Antibody Fv design against a PD(D/E)XK endonuclease domain-containing protein

The target is a PD(D/E)XK endonuclease domain-containing protein from Ktedonobacteraceae.

Target sequence: MLTRKVKNNTARKGEITETIVLAKLVELGYECLLPFGHDSRYDIAIDDGGKLIRVQCKTARYIEEIGCVHFPTVTTYARVGGKQHIRKGYKGQIEYFGVYCPDLGKVYLVPIEDAPEYEMTLRLQPTKNNQEKGVRWAKDYEV

Starting Fv, with the heavy chain (HC) and light chain (LC) each numbered sequentially: VH: QVQLQQSGPELVKPGASVKISCKASGYKYIIELISWVKQRPGEGPEWIGRIKIINGDASSTGKFKDKATLTADKSSNTAYIHLSSLTSEDSAVYFCARLNSDGSLDYWGQGTTLTVSS VL: DIQMTQSPASLSASVGEAVTITCRLSENLYDFIAWYQQKQGKSPQLLVYRVDDLEEGVPSRFSGSGSGTQFSLKINSLQPEDFGTYYCQHSYYETWTFGGGTKLEIK

The predicted pose of the binder on its target:
């Protein structure tokens, strides 16, 4: 009777990402805490001797055309009763993004200080025509 | 305050091996990248490689592939460089330094002098 | 391989003078350019990163500049504590290359 698969939607993708990031942090030997309730701005906390290091999990996608891993650095809300979307950044609320890219099977830990306001790209490999200054390399954040 | 404390000077004979340590303290890390740099007397610095302390992921230049092995101990927050089959060409000061995401080396250990002498 | 050529190899100047040290890349392909000062018997110290950003605690008489394949470190109004050897550094992806150095002697 176990032939029905769970729906593959945004909530399920988020659950997968949180689970994989949590497992990676535990495998690395960290003591992890999970917030209670629905309104936390982080998904995981690392207890570092009583100091909390807050981690927000994000699912990234691989953009083959430019060889980059891409993820948002904000949460987008629909306003109650309105049609406008609100975007909230995480500065001052977390220390890291925990990023899972399903296409590559890789986890990245990105300090909030390195993250742009709305979204981030991590480049996998150089190209001959890459003249961009300040490229963020995926290899530097991979765990 | 970020601090990198290296092990003391080494005097060894040709053909021996040596292991130099670099203990990091004074900051909190999920990912810490430590680079190793060689400097012979009267010469400029030469980059050897880098390691992530958290998981031991290391890379080095081809020149040092067979000479140097980088390891780490996460529990002590310490990086190591193992130098093998030593010759007089390996006599130098070896530095560890923290590698920033921008490629710069912003905090340096005090250096470890290695002398290979028969 | 990307070569980094630093000039001059040595330089003498008087306190209060301005000096410029130059590094040239063989190709216009870089993530970052950094500059270091090294005193005799000491570790290098970062002065400038990302071409022109001054490291915290470094005096404002130091400045970096450049683009393309040519980069410079300028020291305005030299002080006695500025003598030593200066190195440029290039990084791109998995490559780190230091210049040959410039020994700065104060007259």
């Amino acid at each position: 009777m176990l032939t029905r698969k769970v729906k593959n939607n945004t909530a399920r993708k988020g659950e997968i990402t949180e689970t994989i990031v949590l497992a990676k942090l535990v495998e690395l030997g960290y003591e992890c805490l999970l917030p209670f309730g629905h309104d936390s701005r982080y998904d995981i906390a690392i207890d570092d001797g009583g100091k909390l290091i807050r981690v927000q999990c994000k699912t990234a996608r691989y953009i083959e055309e430019i060889g980059c891993v891409h993820f948002p650095t904000v949460t987008t809300y629909a306003r109650v009763g309105g049609k406008q979307h609100i975007r909230k950044g995480y500065k001052g609320q977390i220390e890291y993004f925990g990023v899972y890219c399903p296409d590559l099977g890789k986890v990245y830990l990105v300090p909030i200080e390195d993250a742009p306001e709305y979204e981030m790209t991590l480049r996998l490999q150089p190209t001959k025509n890459n003249q961009e200054k300040g490229v963020r390399w995926a290899k530097d954040y991979e765990v | 305050q970020v601090q990198l404390q290296q092990s003391g000077p080494e005097l060894v004979k040709p053909g021996a091996s040596v292991k130099i340590s670099c203990k990091a303290s004074g900051y909190k890390y999920i990912i810490e990248l430590i680079s190793w740099v060689k400097q012979r007397p009267g010469e400029g610095p030469e980059w050897i490689g880098r390691i992530k302390i958290i998981n031991g992921d290391a890379s080095s230049t081809g020149k040092f592939k067979d000479k140097a092995t980088l390891t780490a101990d996460k529990s002590s927050n310490t990086a190591y460089i193992h130098l093998s089959s030593l010759t007089s060409e390996d006599s130098a000061v070896y530095f560890c330094a923290r590698l920033n995401s921008d490629g710069s080396l912003d905090y340096w250990g005090q250096g470890t002098t290695l002398t290979v002498s028969s | 391989d990307i070569q980094m050529t630093q000039s001059p190899a040595s330089l003498s100047a008087s306190v209060g003078e301005a000096v410029t040290i130059t590094c040239r890349l063989s190709e216009n392909l870089y993530d970052f350019i950094a500059w270091y000062q090294q005193k005799q018997g000491k570790s290098p110290q970062l002065l400038v990163y990302r071409v022109d950003d001054l490291e915290e605690g470094v005096p404002s008489r130091f400045s970096g500049s450049g683009s393309g394949t040519q980069f410079s470190l300028k020291i305005n109004s030299l002080q006695p504590e500025d003598f030593g050897t200066y190195y440029c550094q290039h990084s791109y992806y998995e490559t780190w290359t230091f210049g040959g150095g410039t020994k700065l002697e104060i007259k």

All structures and binding outcomes here are computed predictions, and none has been measured.

Variant 1. The first mutation is LC Y92->I, in CDR-L3, where the tyrosine packs on target P126. Predicted binding is far weaker than for the starting design, which remains the baseline. The variant has no reliable docked position. Aromatic rings stack well on proline, and a short, branched isoleucine may fail to replace that contact or to support the loop.

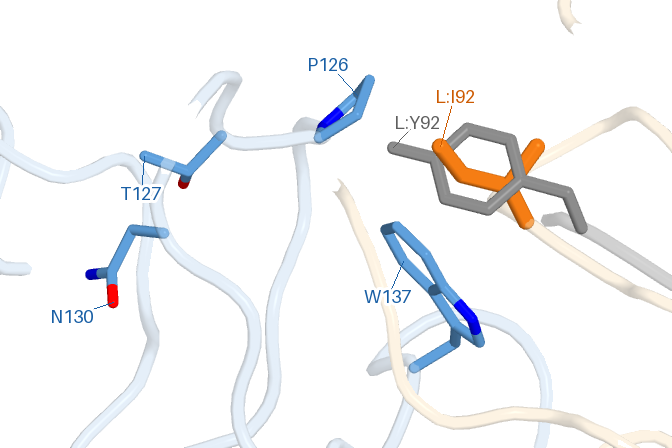
LC Y92->I near target P126, T127, N130 and W137, with the old side chain in gray, the new one in orange and target residues in blue. Throughout, dashed lines are the polar contacts of just the one model drawn; the discussion ignores those that don't recur across predictions.

Variant 2. HC N55->W changes a CDR-H2 residue that only grazes target E142 and V143. Predicted binding weakens sharply, and the mutation is dropped. No dependable complex emerges. So little contact is at stake that crowding by the indole, or a change in loop shape, seems the likelier cause.

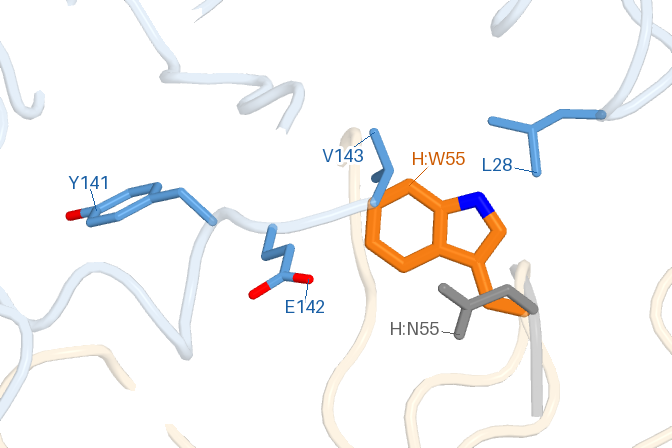
HC N55->W, overlaid on the baseline pose, near target L28, Y141, E142 and V143.

Variant 3. HC I30->L alters a CDR-H1 residue resting on target I46, Y96 and L109. Predicted binding is stronger, and this becomes the baseline. The leucine packs on target Y30, I46, I53 and Y96, while its backbone hydrogen-bonds to target Y30 and Y96. Moving the branch away from the backbone probably lets it settle better into this hydrophobic patch. Elsewhere, HC S101 gains a hydrogen bond to target R136, and LC D31 loses contact with target W137.

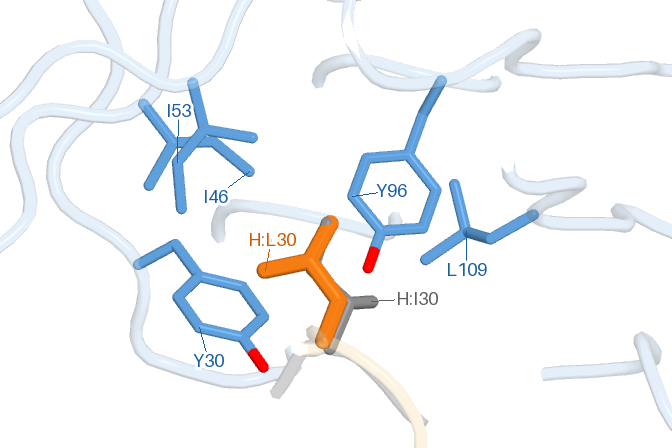
HC I30->L among target Y30, I46, I53, Y96 and L109.

Variant 4. HC K52->N is paired with LC Y93->V. The CDR-H2 lysine hydrogen-bonds to the backbone of target K139 and E142 and packs on D140. The CDR-L3 tyrosine hydrogen-bonds to target Q125 and lies against Q125, P126, W137 and K139. Together the mutations give much weaker predicted binding, and neither is kept. The pose is too uncertain to read. Both side chains are shorter and could fall short of their partners, but this variant cannot separate their effects.

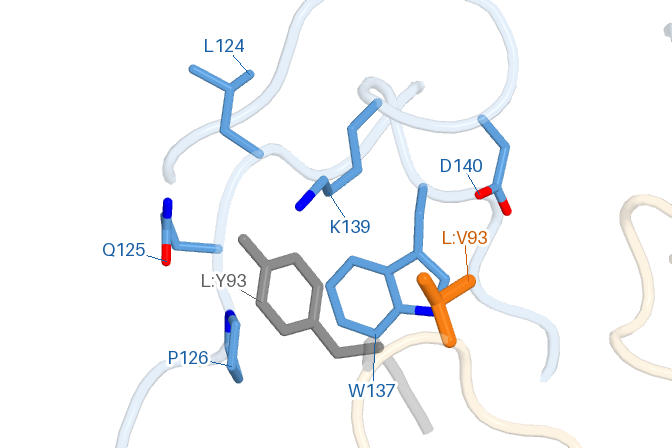
LC Y93->V, overlaid on the baseline pose, near target Q125, P126, W137 and K139.

Variant 5. HC E32->L and HC L33->I change neighbors in CDR-H1. The glutamate has no lasting target contact, and the leucine just brushes target D140. The pair strengthens predicted binding, and both enter the baseline. HC L32 still makes no steady contact, but HC I33 packs on target D140, and HC I54 now reaches target V143. Closer packing may help, as may removing a negative charge near the target's acidic C-terminal stretch. Neither mutation can be credited alone.

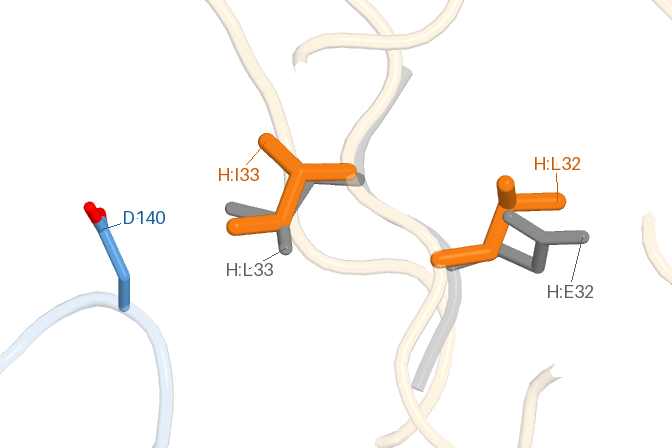
HC E32->L and HC L33->I, shown with target D140.

Variant 6. LC Y93->M replaces the tyrosine lying on target Q125, P126 and W137. Predicted binding is weaker, so the tyrosine stays. Methionine keeps target P126 and W137 but loses Q125. LC Y92 also leaves target P126, while LC Y30 gains hydrogen bonds to target T127 and N130. These mixed changes do not clearly explain the decline.

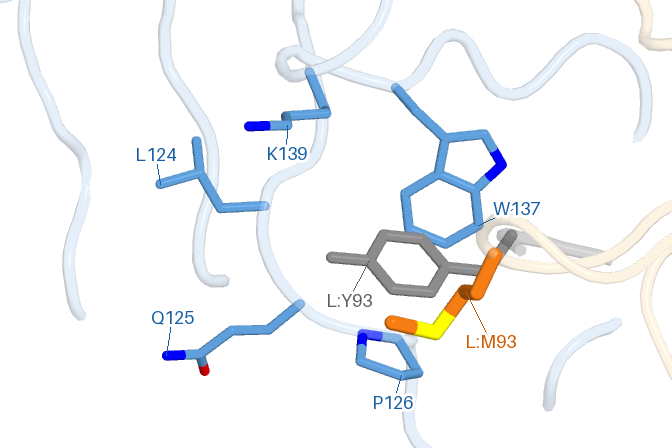
LC Y93->M near target Q125, P126, W137 and K139.

Variant 7. HC G103->Q adds a side chain at a CDR-H3 position with no steady target contact. The result is stronger predicted binding and a new baseline. The glutamine packs on target W137 and hydrogen-bonds to D140, so it probably fills vacant space with a chain that suits both the ring and the carboxylate. Nearby, HC S101 adds a backbone hydrogen bond to target R136, and HC D102 forms a salt bridge with it. Light-chain packing shifts, with some contacts lost.

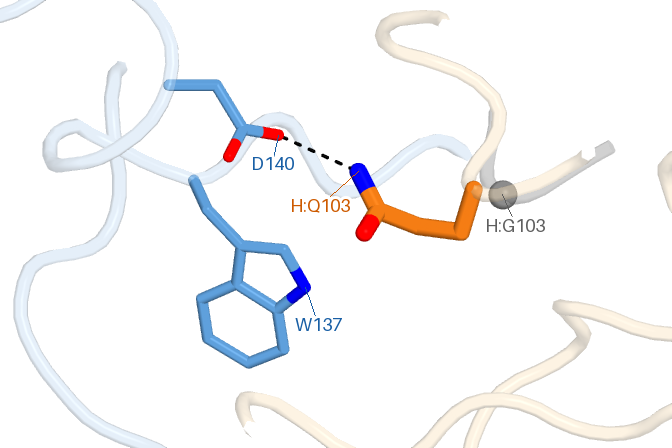
HC G103->Q with target W137 and D140.

Variant 8. LC D31->Y and LC F32->Y both fall in CDR-L1, where the aspartate touches target K133 and the phenylalanine packs on target V135 and W137. Predicted binding is about the same, and the baseline stands. LC Y31 packs on target P126, V135 and W137 and hydrogen-bonds to the T127 backbone. LC Y32 meets target G134 and bonds to the V135 backbone. However, LC Y30 gives up its contacts with target P126, T127 and V135, so the new rings seem mostly to take over surface already covered.

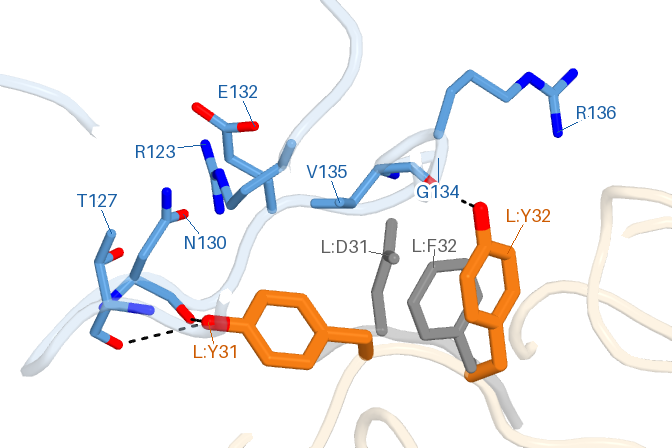
LC D31->Y and LC F32->Y near target T127, N130, E132, G134 and V135.

Variant 9. LC Y93->V now appears alone. In this baseline the tyrosine hydrogen-bonds to target Q125 and the L124 backbone, and packs on Q125, P126, W137 and K139. Predicted binding hardly changes, and the mutation is not carried forward. Valine retains target P126 and W137, while new hydrogen bonds from LC Y30 to target T127 and from LC Y92 to target N130 may compensate for the rest. The Q125 contact thus looks dispensable, and the contacts leave unclear why methionine fares worse. Suspicion in variant 4 shifts toward HC K52->N, though the baselines differ.

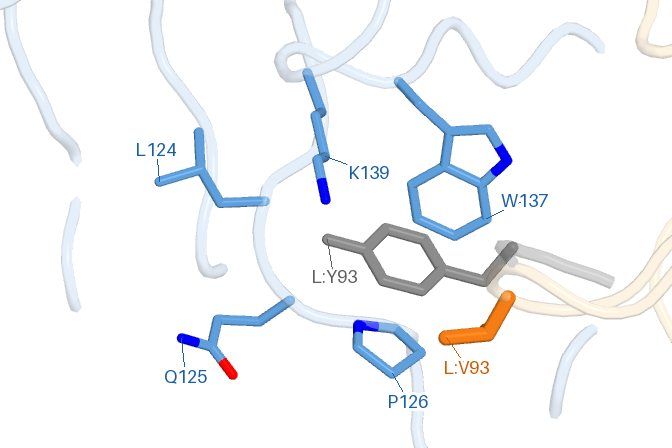
LC Y93->V near target L124, Q125, P126, W137 and K139.

Variant 10. HC Y29->S comes with LC E94->D. The CDR-H1 tyrosine skims target Y96 and E113, and the CDR-L3 glutamate packs on target K139. The pair leaves predicted binding essentially level and is set aside. The serine hydrogen-bonds to target Y96, and salt bridges join LC D94 to target K139 and HC R50 to target D140. These polar gains may be offset as HC L30 loses target L109 and HC I31 loses target Y141 and V143.

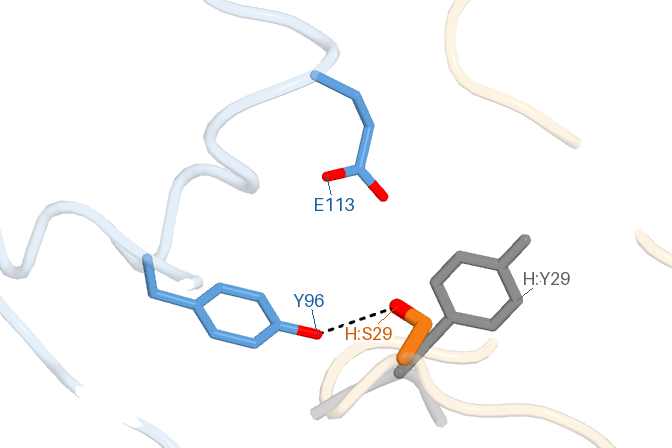
HC Y29->S with target Y96 and E113.

Variant 11. LC R50->I removes a CDR-L2 arginine that packs on target G134, hydrogen-bonds to the V135 backbone and sits close to the like-charged R136. No real change in predicted binding follows, and the arginine stays. Isoleucine makes no steady contact, and target R136 loses its HC D102 salt bridge and its bond to the HC S101 backbone. Relief of charge repulsion may balance these losses.

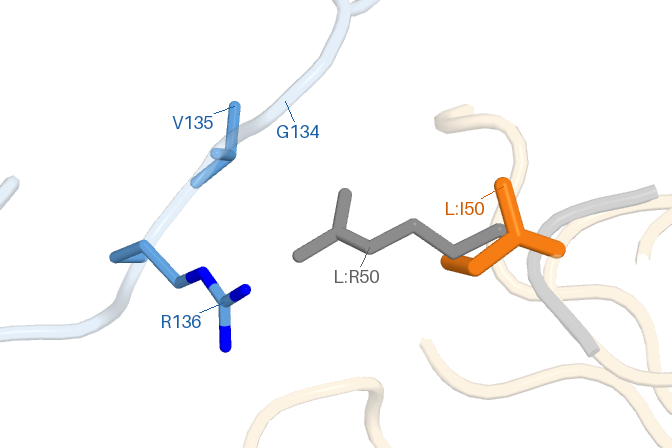
LC R50->I near target G134, V135 and R136.

Variant 12. HC D102->N neutralizes the CDR-H3 aspartate that bridges to target R136, and LC E94->D shortens the glutamate resting on target K139. Predicted binding holds steady, and neither is adopted. The asparagine scarcely meets target R136, LC D94 has no persistent contact, and HC R50 gains a salt bridge to target D140. Either one ion pair substitutes for another, or the R136 bridge contributes little.

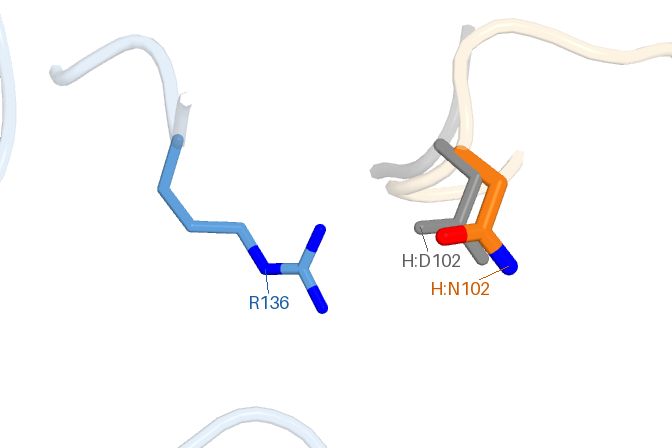
HC D102->N with target R136.

Variant 13. HC S101->P is combined with LC E94->D. The CDR-H3 serine hydrogen-bonds to target D114, R136 and Y141 and packs on R136, while the glutamate lies on target K139. Predicted binding is comparable to the baseline, which is retained. Proline, with no hydrogen-bond donor, instead packs on target R136 and Y141, and the HC D102 salt bridge disappears. LC D94 and the LC Y93 backbone both engage target K139, which may make up the difference.

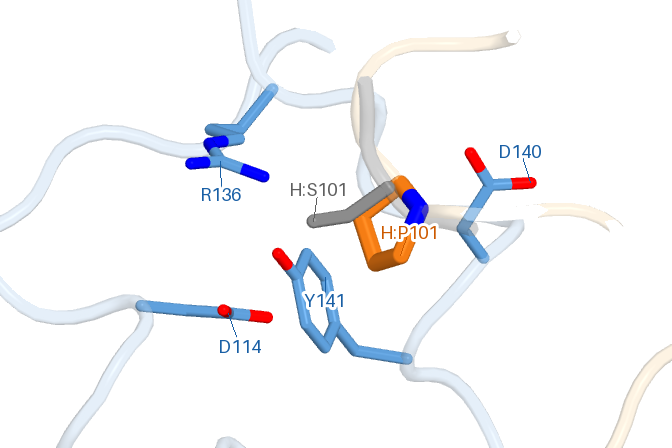
HC S101->P near target D114, R136, D140 and Y141.

Variant 14. LC F32->H accompanies LC Y93->M. The phenylalanine covers target V135 and W137, and the tyrosine spans target L124 through P126, W137 and K139. This combination has weaker predicted binding and is discarded. Histidine packs on target V135 and bonds to its backbone, while methionine keeps only target P126. Both leave target W137, although LC D31 moves onto it, and new salt bridges from LC D52 and LC D53 to target K133 apparently cannot compensate. Methionine alone weakens predicted binding in variant 6, so the histidine's share is unknown.

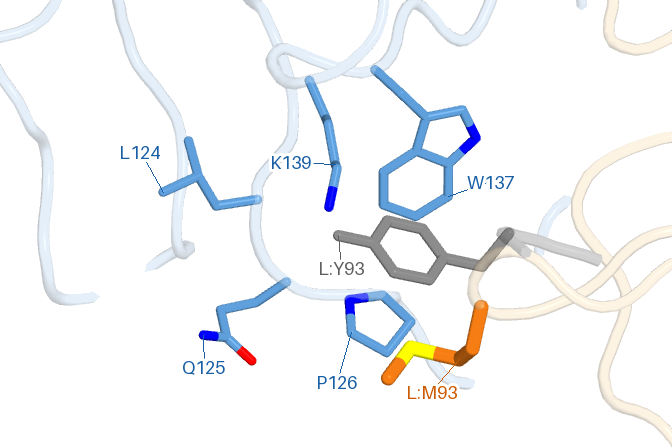
LC Y93->M near target L124, Q125, P126, W137 and K139.

Variant 15. HC Y29->R puts a positive charge where the tyrosine lightly touches target Y96 and E113. Predicted binding stays much as it is, and so does the baseline. The arginine packs on target P111 and forms a salt bridge with D114, but HC L30 and HC I31 both lose target L109. As in variant 10, a polar gain here seems to cost hydrophobic packing next door.

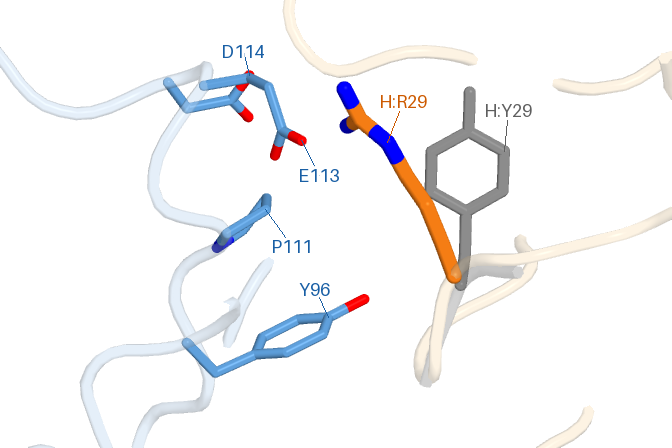
HC Y29->R near target Y96, P111, E113 and D114.

Variant 16. HC K52->I and LC R50->L replace basic residues with aliphatic ones. The lysine hydrogen-bonds to the backbone of target K139 and E142, and the arginine contacts target G134 and V135 beside R136. Predicted binding is far weaker, and both are rejected. No trustworthy binding mode is found. Since LC 50 tolerates isoleucine, losing the lysine is the likelier cause, as an aliphatic side chain cannot donate hydrogen bonds to backbone carbonyls. HC K52 is never mutated alone, so this remains an inference.

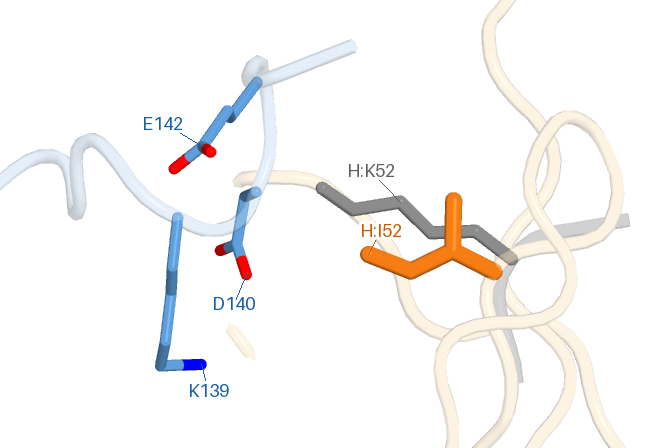
HC K52->I, overlaid on the baseline pose, near target K139, D140 and E142.

Variant 17. HC S101->W places a large ring where the serine hydrogen-bonds to target D114, R136 and Y141. Predicted binding is neither stronger nor weaker, and the serine is kept. Tryptophan packs on target D114 and R136, while HC I31 loses target Y141 and V143 and the HC D102 salt bridge breaks. As with proline, packing appears able to stand in for the serine's hydrogen bonds without improving on them.

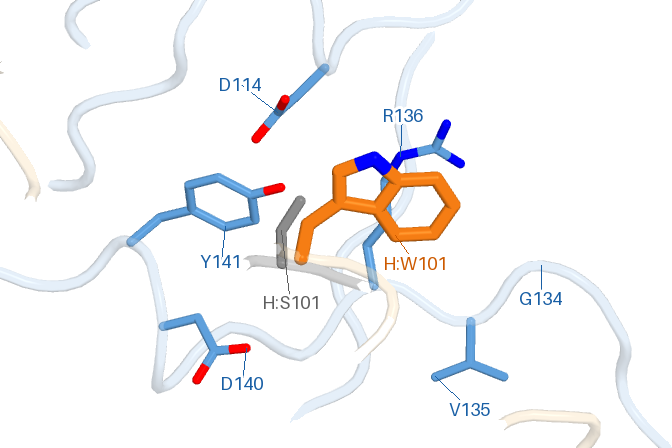
HC S101->W near target D114, R136, D140 and Y141.

The best design is variant 7, carrying HC I30->L, HC E32->L, HC L33->I and HC G103->Q. Its modelled interface is confident, and its predicted binding is far stronger than at the start.

Final sequence: VH: QVQLQQSGPELVKPGASVKISCKASGYKYLILIISWVKQRPGEGPEWIGRIKIINGDASSTGKFKDKATLTADKSSNTAYIHLSSLTSEDSAVYFCARLNSDQSLDYWGQGTTLTVSS VL: DIQMTQSPASLSASVGEAVTITCRLSENLYDFIAWYQQKQGKSPQLLVYRVDDLEEGVPSRFSGSGSGTQFSLKINSLQPEDFGTYYCQHSYYETWTFGGGTKLEIK

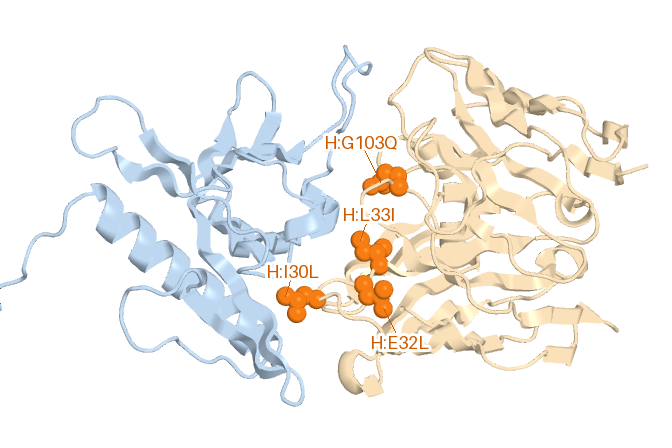
The final complex, with the target in pale blue, the binder in pale orange and side chains that differ from the start as orange spheres.

For this target, the predictions favor close aliphatic packing from the heavy chain. Leucine at HC 30 fits the patch of target Y30, I46, I53, Y96 and L109, while isoleucines at HC 31 and HC 54 extend the cover to target L28, Y141 and V143. HC L32 and HC I33 are favored as a pair. Around the target's C-terminus, the preference is for long hydrogen-bond donors: glutamine at HC 103 for target W137 and D140, and probably lysine at HC 52 for the backbone of target K139 and E142.

On the light chain, the predictions favor keeping tyrosine at LC 92 against target P126. LC Y30, LC F32 and LC Y93 cover the surrounding loop and target W137, although valine is tolerated at LC 93. They disfavor isoleucine at LC 92, methionine at LC 93, tryptophan at HC 55 and, with less certainty, replacing HC K52. The substitutions tried at HC 29, HC 101, HC 102, LC 31, LC 50 and LC 94 bring no predicted gain, and new salt bridges or extra rings tend to come at the expense of existing contacts.